# Mutating a minibinder against a cyanovirin-N domain protein

The starting design is a 63-residue, three-helix minibinder, modelled against a cyanovirin-N domain-containing protein from an unclassified Pseudogymnoascus.

Target sequence: MHFTGTALSLLLALPLPLANPCASGEIGIGYTVFTSIGTGPGGPGPTHVDSTIFADNCDTLDNAADRSNFCTASWSDGYGASCYENDALSVLVPGQLYFPCYKPSGNGLCGNFLFGHAQVFFCCQKLG

Starting design: QKLPEYLRKSVKNLAEKMGSEKAAIEFMKKFVKEDLPTDTPEAREIREKIMDYLDEYEKEVSQ

In silico complex, binder last:
Amino acid sequence: MHFTGTALSLLLALPLPLANPCASGEIGIGYTVFTSIGTGPGGPGPTHVDSTIFADNCDTLDNAADRSNFCTASWSDGYGASCYENDALSVLVPGQLYFPCYKPSGNGLCGNFLFGHAQVFFCCQKLG
Amino acid sequence: QKLPEYLRKSVKNLAEKMGSEKAAIEFMKKFVKEDLPTDTPEAREIREKIMDYLDEYEKEVSQ
């Protein structure tokens, strides 16, 4: 019988909510999603999606309001993304290119608020 | 950093859309040649390492 590494792997692979999706020194790109507070008689309000570039600690480095595609978002000067079919290949922040980008192994959660969440879709390694 | 591991992850993600790792590697080599900066000796050295790895990976998938 093989060692029971499957059970140990599942235990070790279960992410805790506090784990950052990207490694130290990387950046993330994805979305900040929030819904207007859904306590009104009409139910939850519309969902809003911003495109967001995240630091390795999930702080926002740049945010493009009402942009549901970070590959075409209108970023601040010096920020940008290069993509293939909506997958990030590289991300530019002022003075620094990040490449390559890869999908995080977990759920990419960079924050969970009462009325929304922030989620990383790609982590990008600092080039140089 | 574990650059070869990250490059392989990126290529595999790309291959899911492009239909093969070979096509993804070819695209990535072009992207690296055309879009990565080479302003410093360090950046130039890293770009060369990236190209060397992608060439080896391409041989691997061509067998």

Binder helix 1 runs along target residues P100 to K103 and reaches Y84, E85 and D87. Helix 2 covers the target's Y84, L89 and F99, while the following loop and helix 3 meet its L97, F99, L127 and G128.

No experiment stands behind these structures or binding outcomes; all are computed predictions. Mutations are always in the binder, and each mutant is compared with the parent sequence, the best design up to that point.

## K17Y

Tighter or looser binding after K17Y?

Prediction: Looser. On helix 1, K17 forms a salt bridge with target D87 and hydrogen-bonds to the backbone of target E85. Tyrosine packs there and hydrogen-bonds to D87, but apparently fits this acidic patch less well.

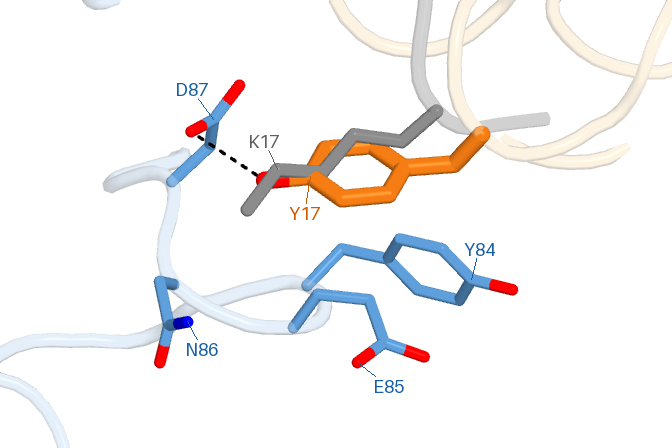
K17Y beside target Y84, E85 and D87, with the old side chain gray, the new one orange and target residues blue. These views use one predicted model apiece and draw its polar contacts as dashes; only those that persist from model to model count as bonds in the text.

## N13D

Could you check whether N13D gives the target a stronger partner?

Prediction: Yes, a stronger partner, and the new parent sequence. Helix 1's asparagine only rests against target K103. Aspartate adds a hydrogen bond to that residue's backbone, and its negative charge probably suits the lysine.

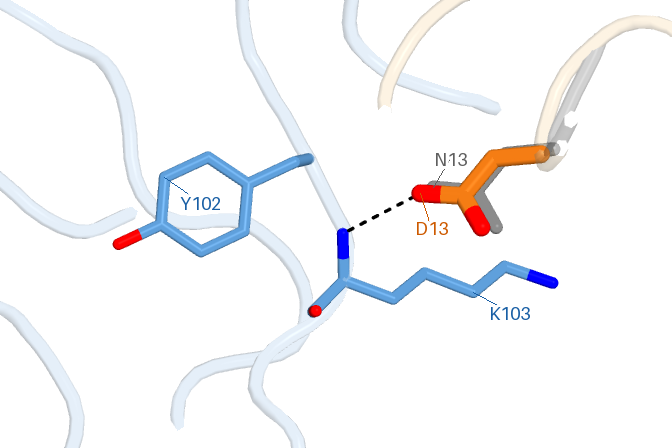
N13D with target Y102 and K103.

## L7G/M18R/F31G

Is it correct to say that L7G/M18R/F31G outperforms the parent sequence?

Prediction: Incorrect; it underperforms badly, with no reliable bound arrangement. In the parent sequence, L7 touches target F99 and P100, M18 touches target Y84, and F31 covers target L89 and F99. Removing so much hydrophobic surface plausibly undermines the interface.

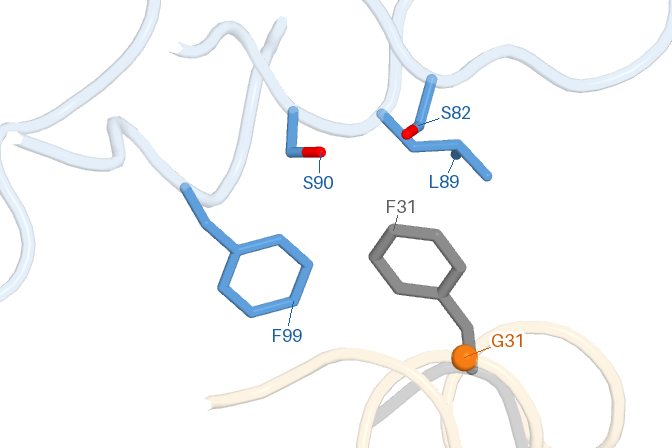
F31G laid onto the parent's pose, with target S82, L89, S90 and F99.

## K9R/F31Y/E58L

Tighter or looser with K9R/F31Y/E58L?

Prediction: Tighter, and all three mutations carry forward. R9 keeps lysine's contact with target Y102 and adds a hydrogen bond to the target's K103 backbone. On helix 2, Y31 retains the ring's packing while hydrogen-bonding to target S82 and S90. Position 58 stays off the interface. Either set of new bonds could contribute.

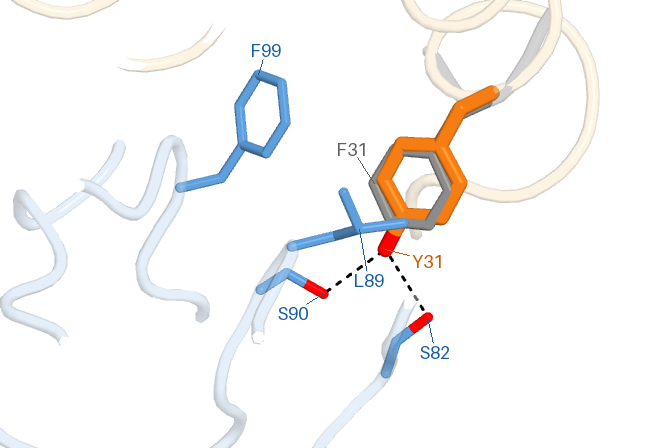
F31Y with target S82, L89, S90 and F99.

## Y6G

Does Y6G give the target a stronger partner?

Prediction: No, a weaker one. Helix 1's Y6 hydrogen-bonds to target E26 and lies against target P100, Y102 and Q125. Glycine offers only a backbone hydrogen bond to Q125, and binder E16 loses its salt bridge to target K103. In this parent sequence, the lost contacts seem to matter.

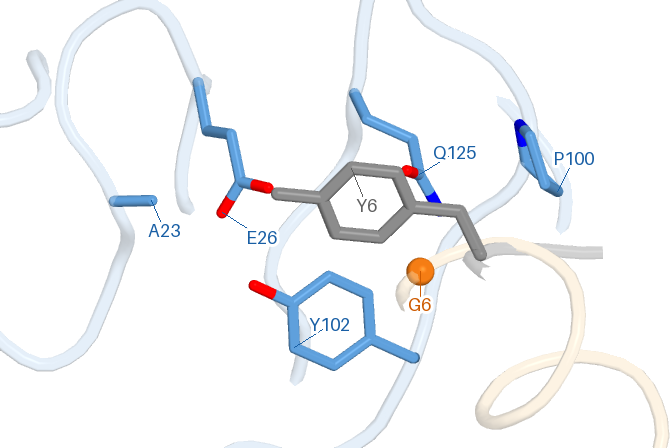
Y6G with target E26, P100, Y102 and Q125.

## V32A/K59A/S62E

Is it correct that V32A/K59A/S62E outperforms the parent sequence?

Prediction: Correct; it does better and becomes the parent sequence. Shortening V32 on helix 2 removes a contact with target F99, and positions 59 and 62 on helix 3 make no lasting contact before or after. The contacts do not explain this gain.

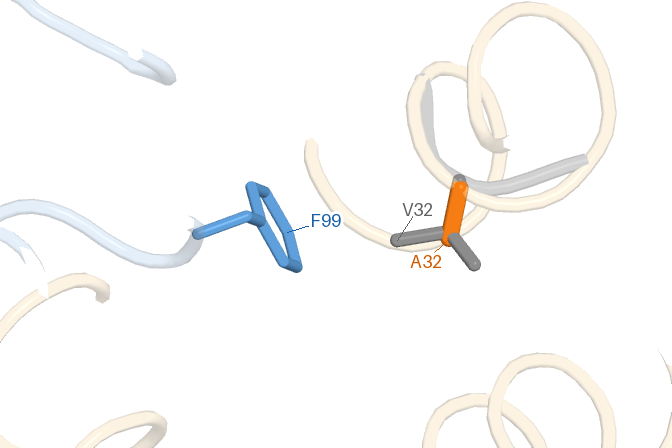
V32A with target F99.

## Y6N/Y31F/I50S

Tighter or looser after Y6N/Y31F/I50S?

Prediction: Neither, really, so the parent sequence stays. N6 hydrogen-bonds to target E26 and Y102, while F31 keeps its packing but loses the bonds to target S82 and S90. Binder S50 still touches target F99. Gains and losses may cancel.

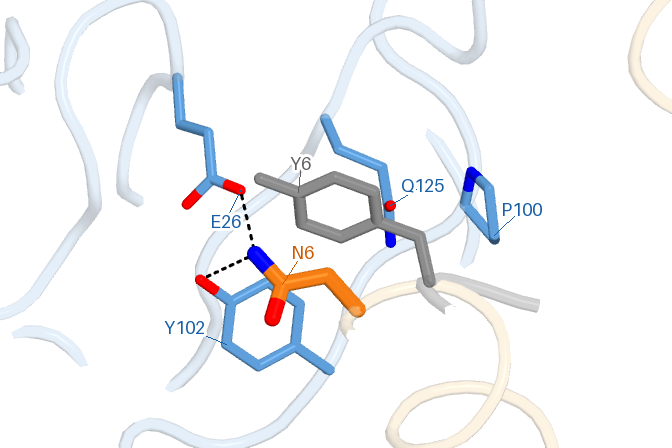
Y6N with target E26, P100, Y102 and Q125.

## Y6H/D13L/E16Y

Could you check whether Y6H/D13L/E16Y makes a stronger partner?

Prediction: No, a weaker one. H6 reaches target Y102 and Q125 but gives up target E26. L13 packs against target D87, K103 and F122 without aspartate's backbone bond, and Y16 finds no stable contact. Putting leucine between charged residues is one possible cost.

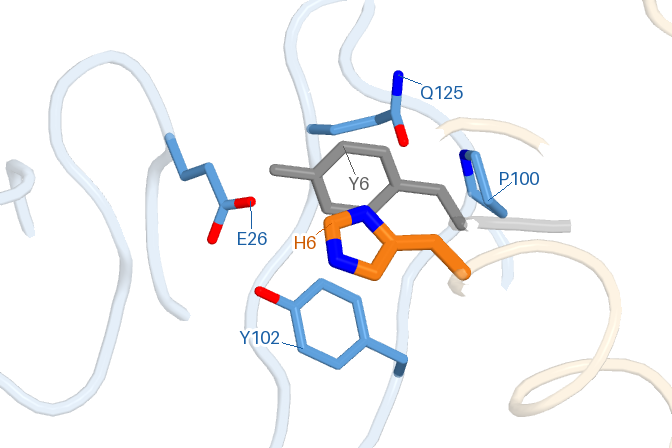
Y6H with target E26, P100, Y102 and Q125.

## Q1Y/F27V/I46E

Is it fair to say that Q1Y/F27V/I46E outperforms the parent sequence?

Prediction: No; performance is on par. Y1 only grazes the target. On helix 2, the smaller V27 keeps target Y84 but loses target L89, while helix 3's E46 touches target G128 as well as L127. These positions appear tolerant.

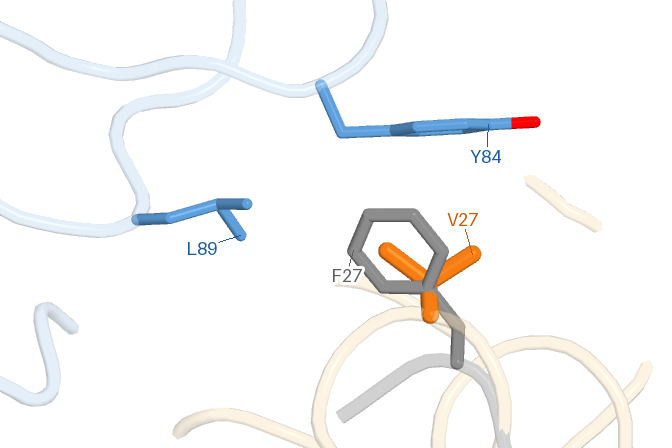
F27V with target Y84 and L89.

## L7Y/F27V/I46T

Tighter or looser with L7Y/F27V/I46T?

Prediction: About the same. Y7 rests on target P100 as leucine does, V27 again loses target L89, and T46 meets target L127 and G128. Another large side chain seems acceptable at position 7.

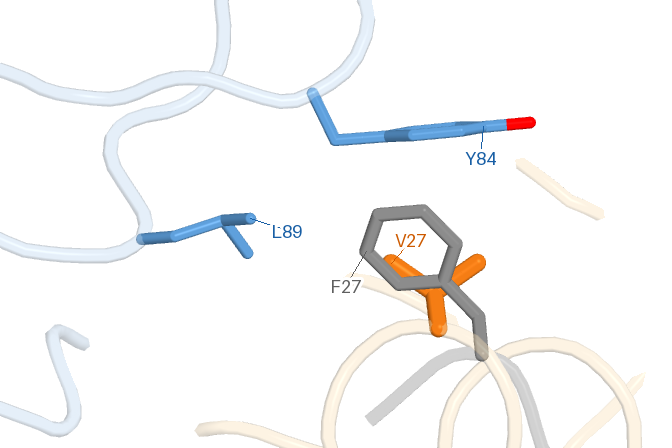
F27V next to target Y84 and L89.

## P4R/Y6G/D52R

Does P4R/Y6G/D52R give the target a stronger partner?

Prediction: Yes, a stronger partner, adopted as the parent sequence. Neither arginine holds a target contact, and G6 gives up most of tyrosine's. Elsewhere, the binder's K2 backbone hydrogen-bonds to target Q125, L7 regains target F99, and R9 bonds to target S105. Helix 1 may settle differently. Y6G alone hurt an earlier parent sequence, so its effect seems to depend on context.

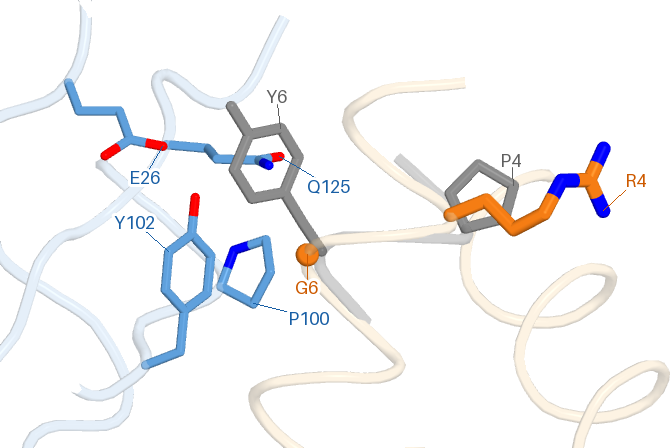
Y6G and P4R with target E26, P100, Y102 and Q125.

## R9M/S10A/I50Y

Is it correct that R9M/S10A/I50Y outperforms the parent sequence?

Prediction: Incorrect; the two are level. M9 and A10 give up helix 1's hydrogen bonds to target C101, K103 and S105. On helix 3, Y50 adds bonds to the backbone of target F99 and G128, which may compensate.

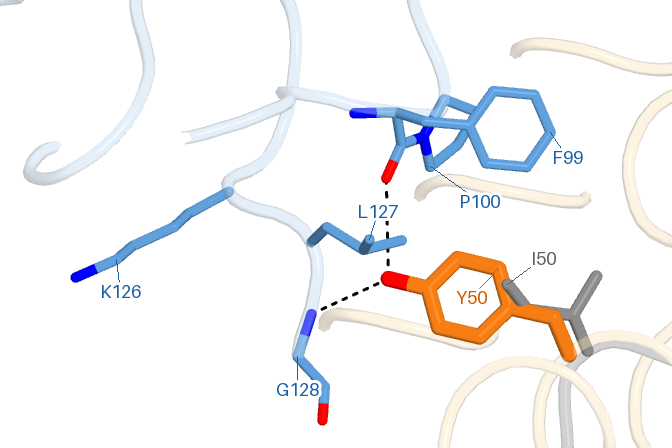
I50Y with target F99, L127 and G128.

## E16M/L36I/I46P

Tighter or looser after E16M/L36I/I46P?

Prediction: Looser. M16 loses a marginal contact with target K103. In the loop, I36 adds target L97 and L127, but neighbouring P37 loses L97. Binder P46 keeps target L127 but not G128. Proline may distort helix 3, though its effect is not isolated.

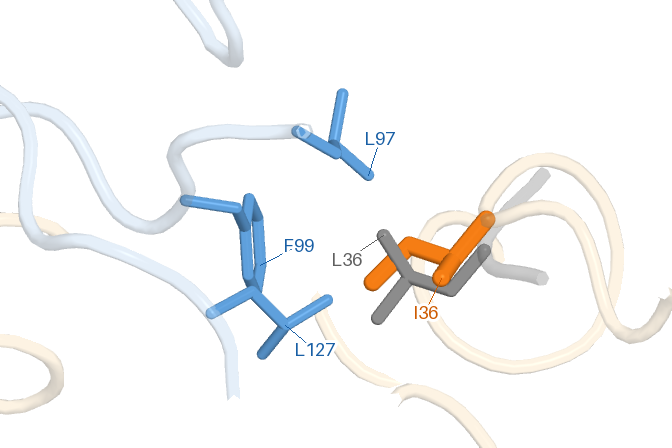
L36I with target L97, F99 and L127.

## L7G/F27M/L36I

Could you check whether L7G/F27M/L36I makes a stronger partner?

Prediction: No, a far weaker one, which the model cannot place with confidence. The original side chains cover target Y84, L89, F99 and P100. Both mutants containing L7G fare this way, making it a suspect, although it never appears alone.

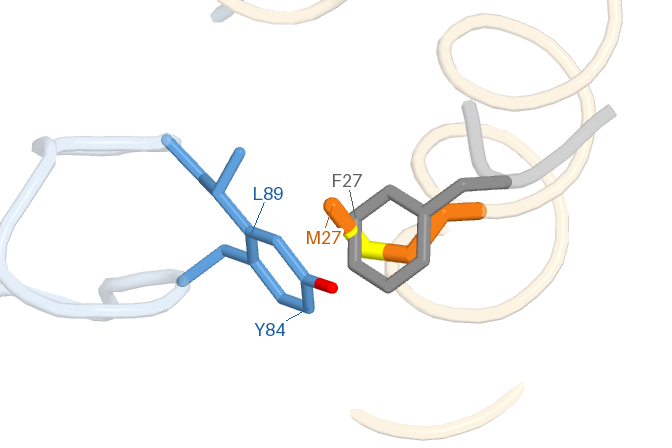
F27M with target Y84 and L89.

## L3Y/R9V/P37V

Is it correct to say that L3Y/R9V/P37V outperforms the parent sequence?

Prediction: Incorrect; it falls far short. On helix 1, Y3 gains packing and hydrogen bonds around target F99 and Q125, but L7 loses F99. V9 drops arginine's hydrogen bonds, and V37 leaves target L97 and L127. Losing the loop's rigid proline may be especially costly, since R9M was tolerated in another combination.

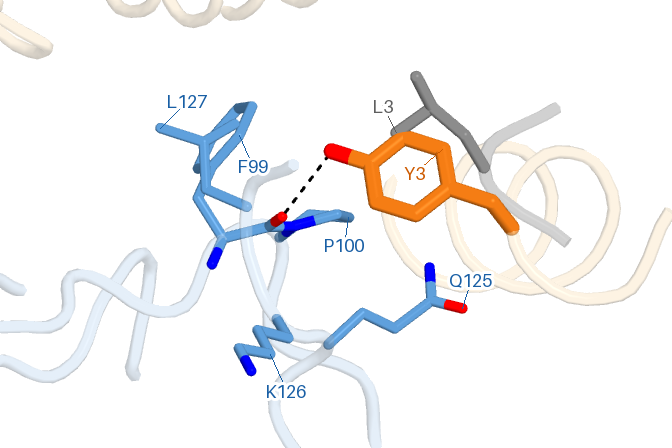
L3Y with target F99, P100 and Q125.

## K17N

Tighter or looser with K17N?

Prediction: Neither, really. Asparagine trades the salt bridge for hydrogen bonds to target E85 and D87, and touches target Y84. Charge therefore seems dispensable here. Tyrosine, which bonded only to D87, may have been too bulky or missed the link to E85.

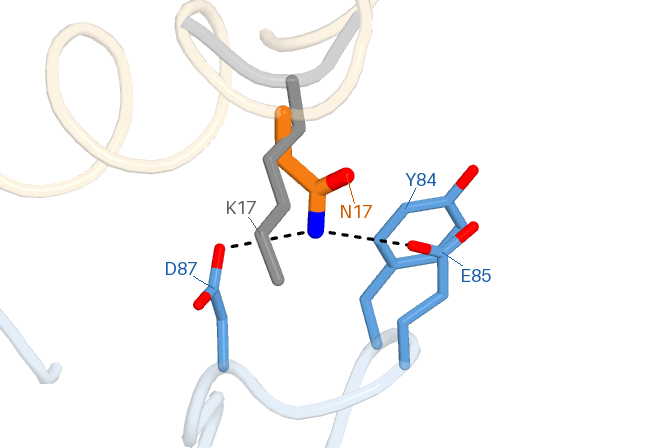
K17N with target Y84, E85 and D87.

## R9K/E16L/Y31M

Does R9K/E16L/Y31M give the target a stronger partner?

Prediction: No, a weaker one. K9 keeps target Y102 and M31 keeps target L89 and F99, but both positions lose their hydrogen bonds. L16 makes no lasting contact. Packing alone seems insufficient in this combination.

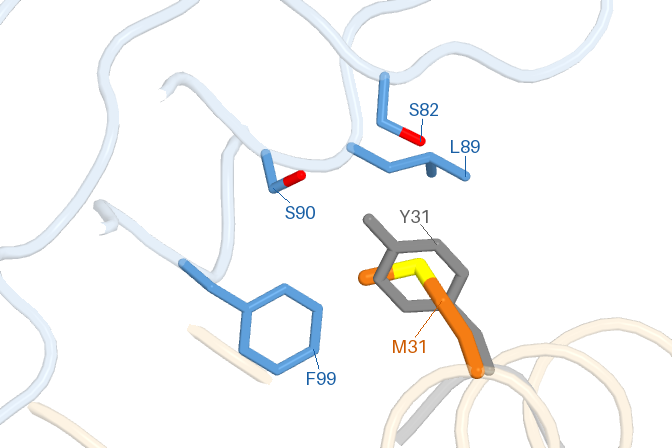
Y31M with target S82, L89, S90 and F99.

## What this target wants

The best design overall carries P4R/Y6G/K9R/N13D/F31Y/V32A/D52R/E58L/K59A/S62E. It is predicted to bind far better than the start, with a confidently modelled interface.

Final sequence: QKLREGLRRSVKDLAEKMGSEKAAIEFMKKYAKEDLPTDTPEAREIREKIMRYLDEYLAEVEQ

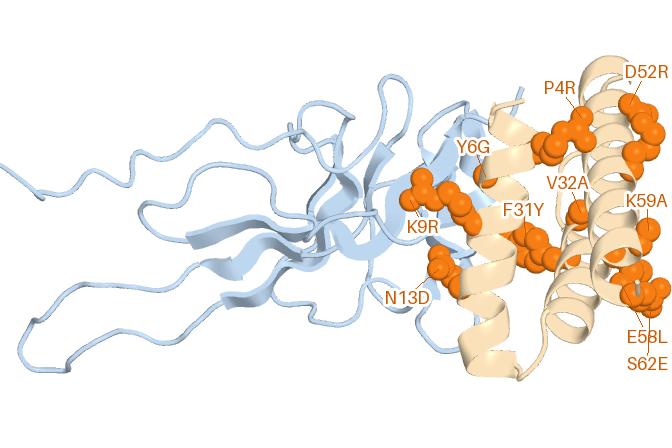
The final complex, with the target pale blue, the binder pale orange and side chains that differ from the start as orange spheres.

The predictions favor a hydrophobic centre over target Y84, L89, F99 and P100, supplied by binder L7, L14, M18, F27, M28, Y31 and L36, with P37 reaching target L97 and L127. Position 7 appears to need bulk, and position 31 an aromatic ring, with tyrosine also able to bond to target S82 and S90.

Along helix 1, they favor hydrogen-bonding side chains. Binder D13, beside target K103, is the only gain shown by a single mutation. R9 and S10 bond to the same stretch of target backbone, and lysine or asparagine at position 17 suits target E85 and D87. Binder positions 27, 46 and 50 accept some variety, and position 6 depends on context.

The predictions argue against tyrosine at 17. Less certainly, because these changes come only in combinations, they disfavor glycine at 7 or 31, proline at 46, replacing P37, and swapping E16 for a hydrophobic residue.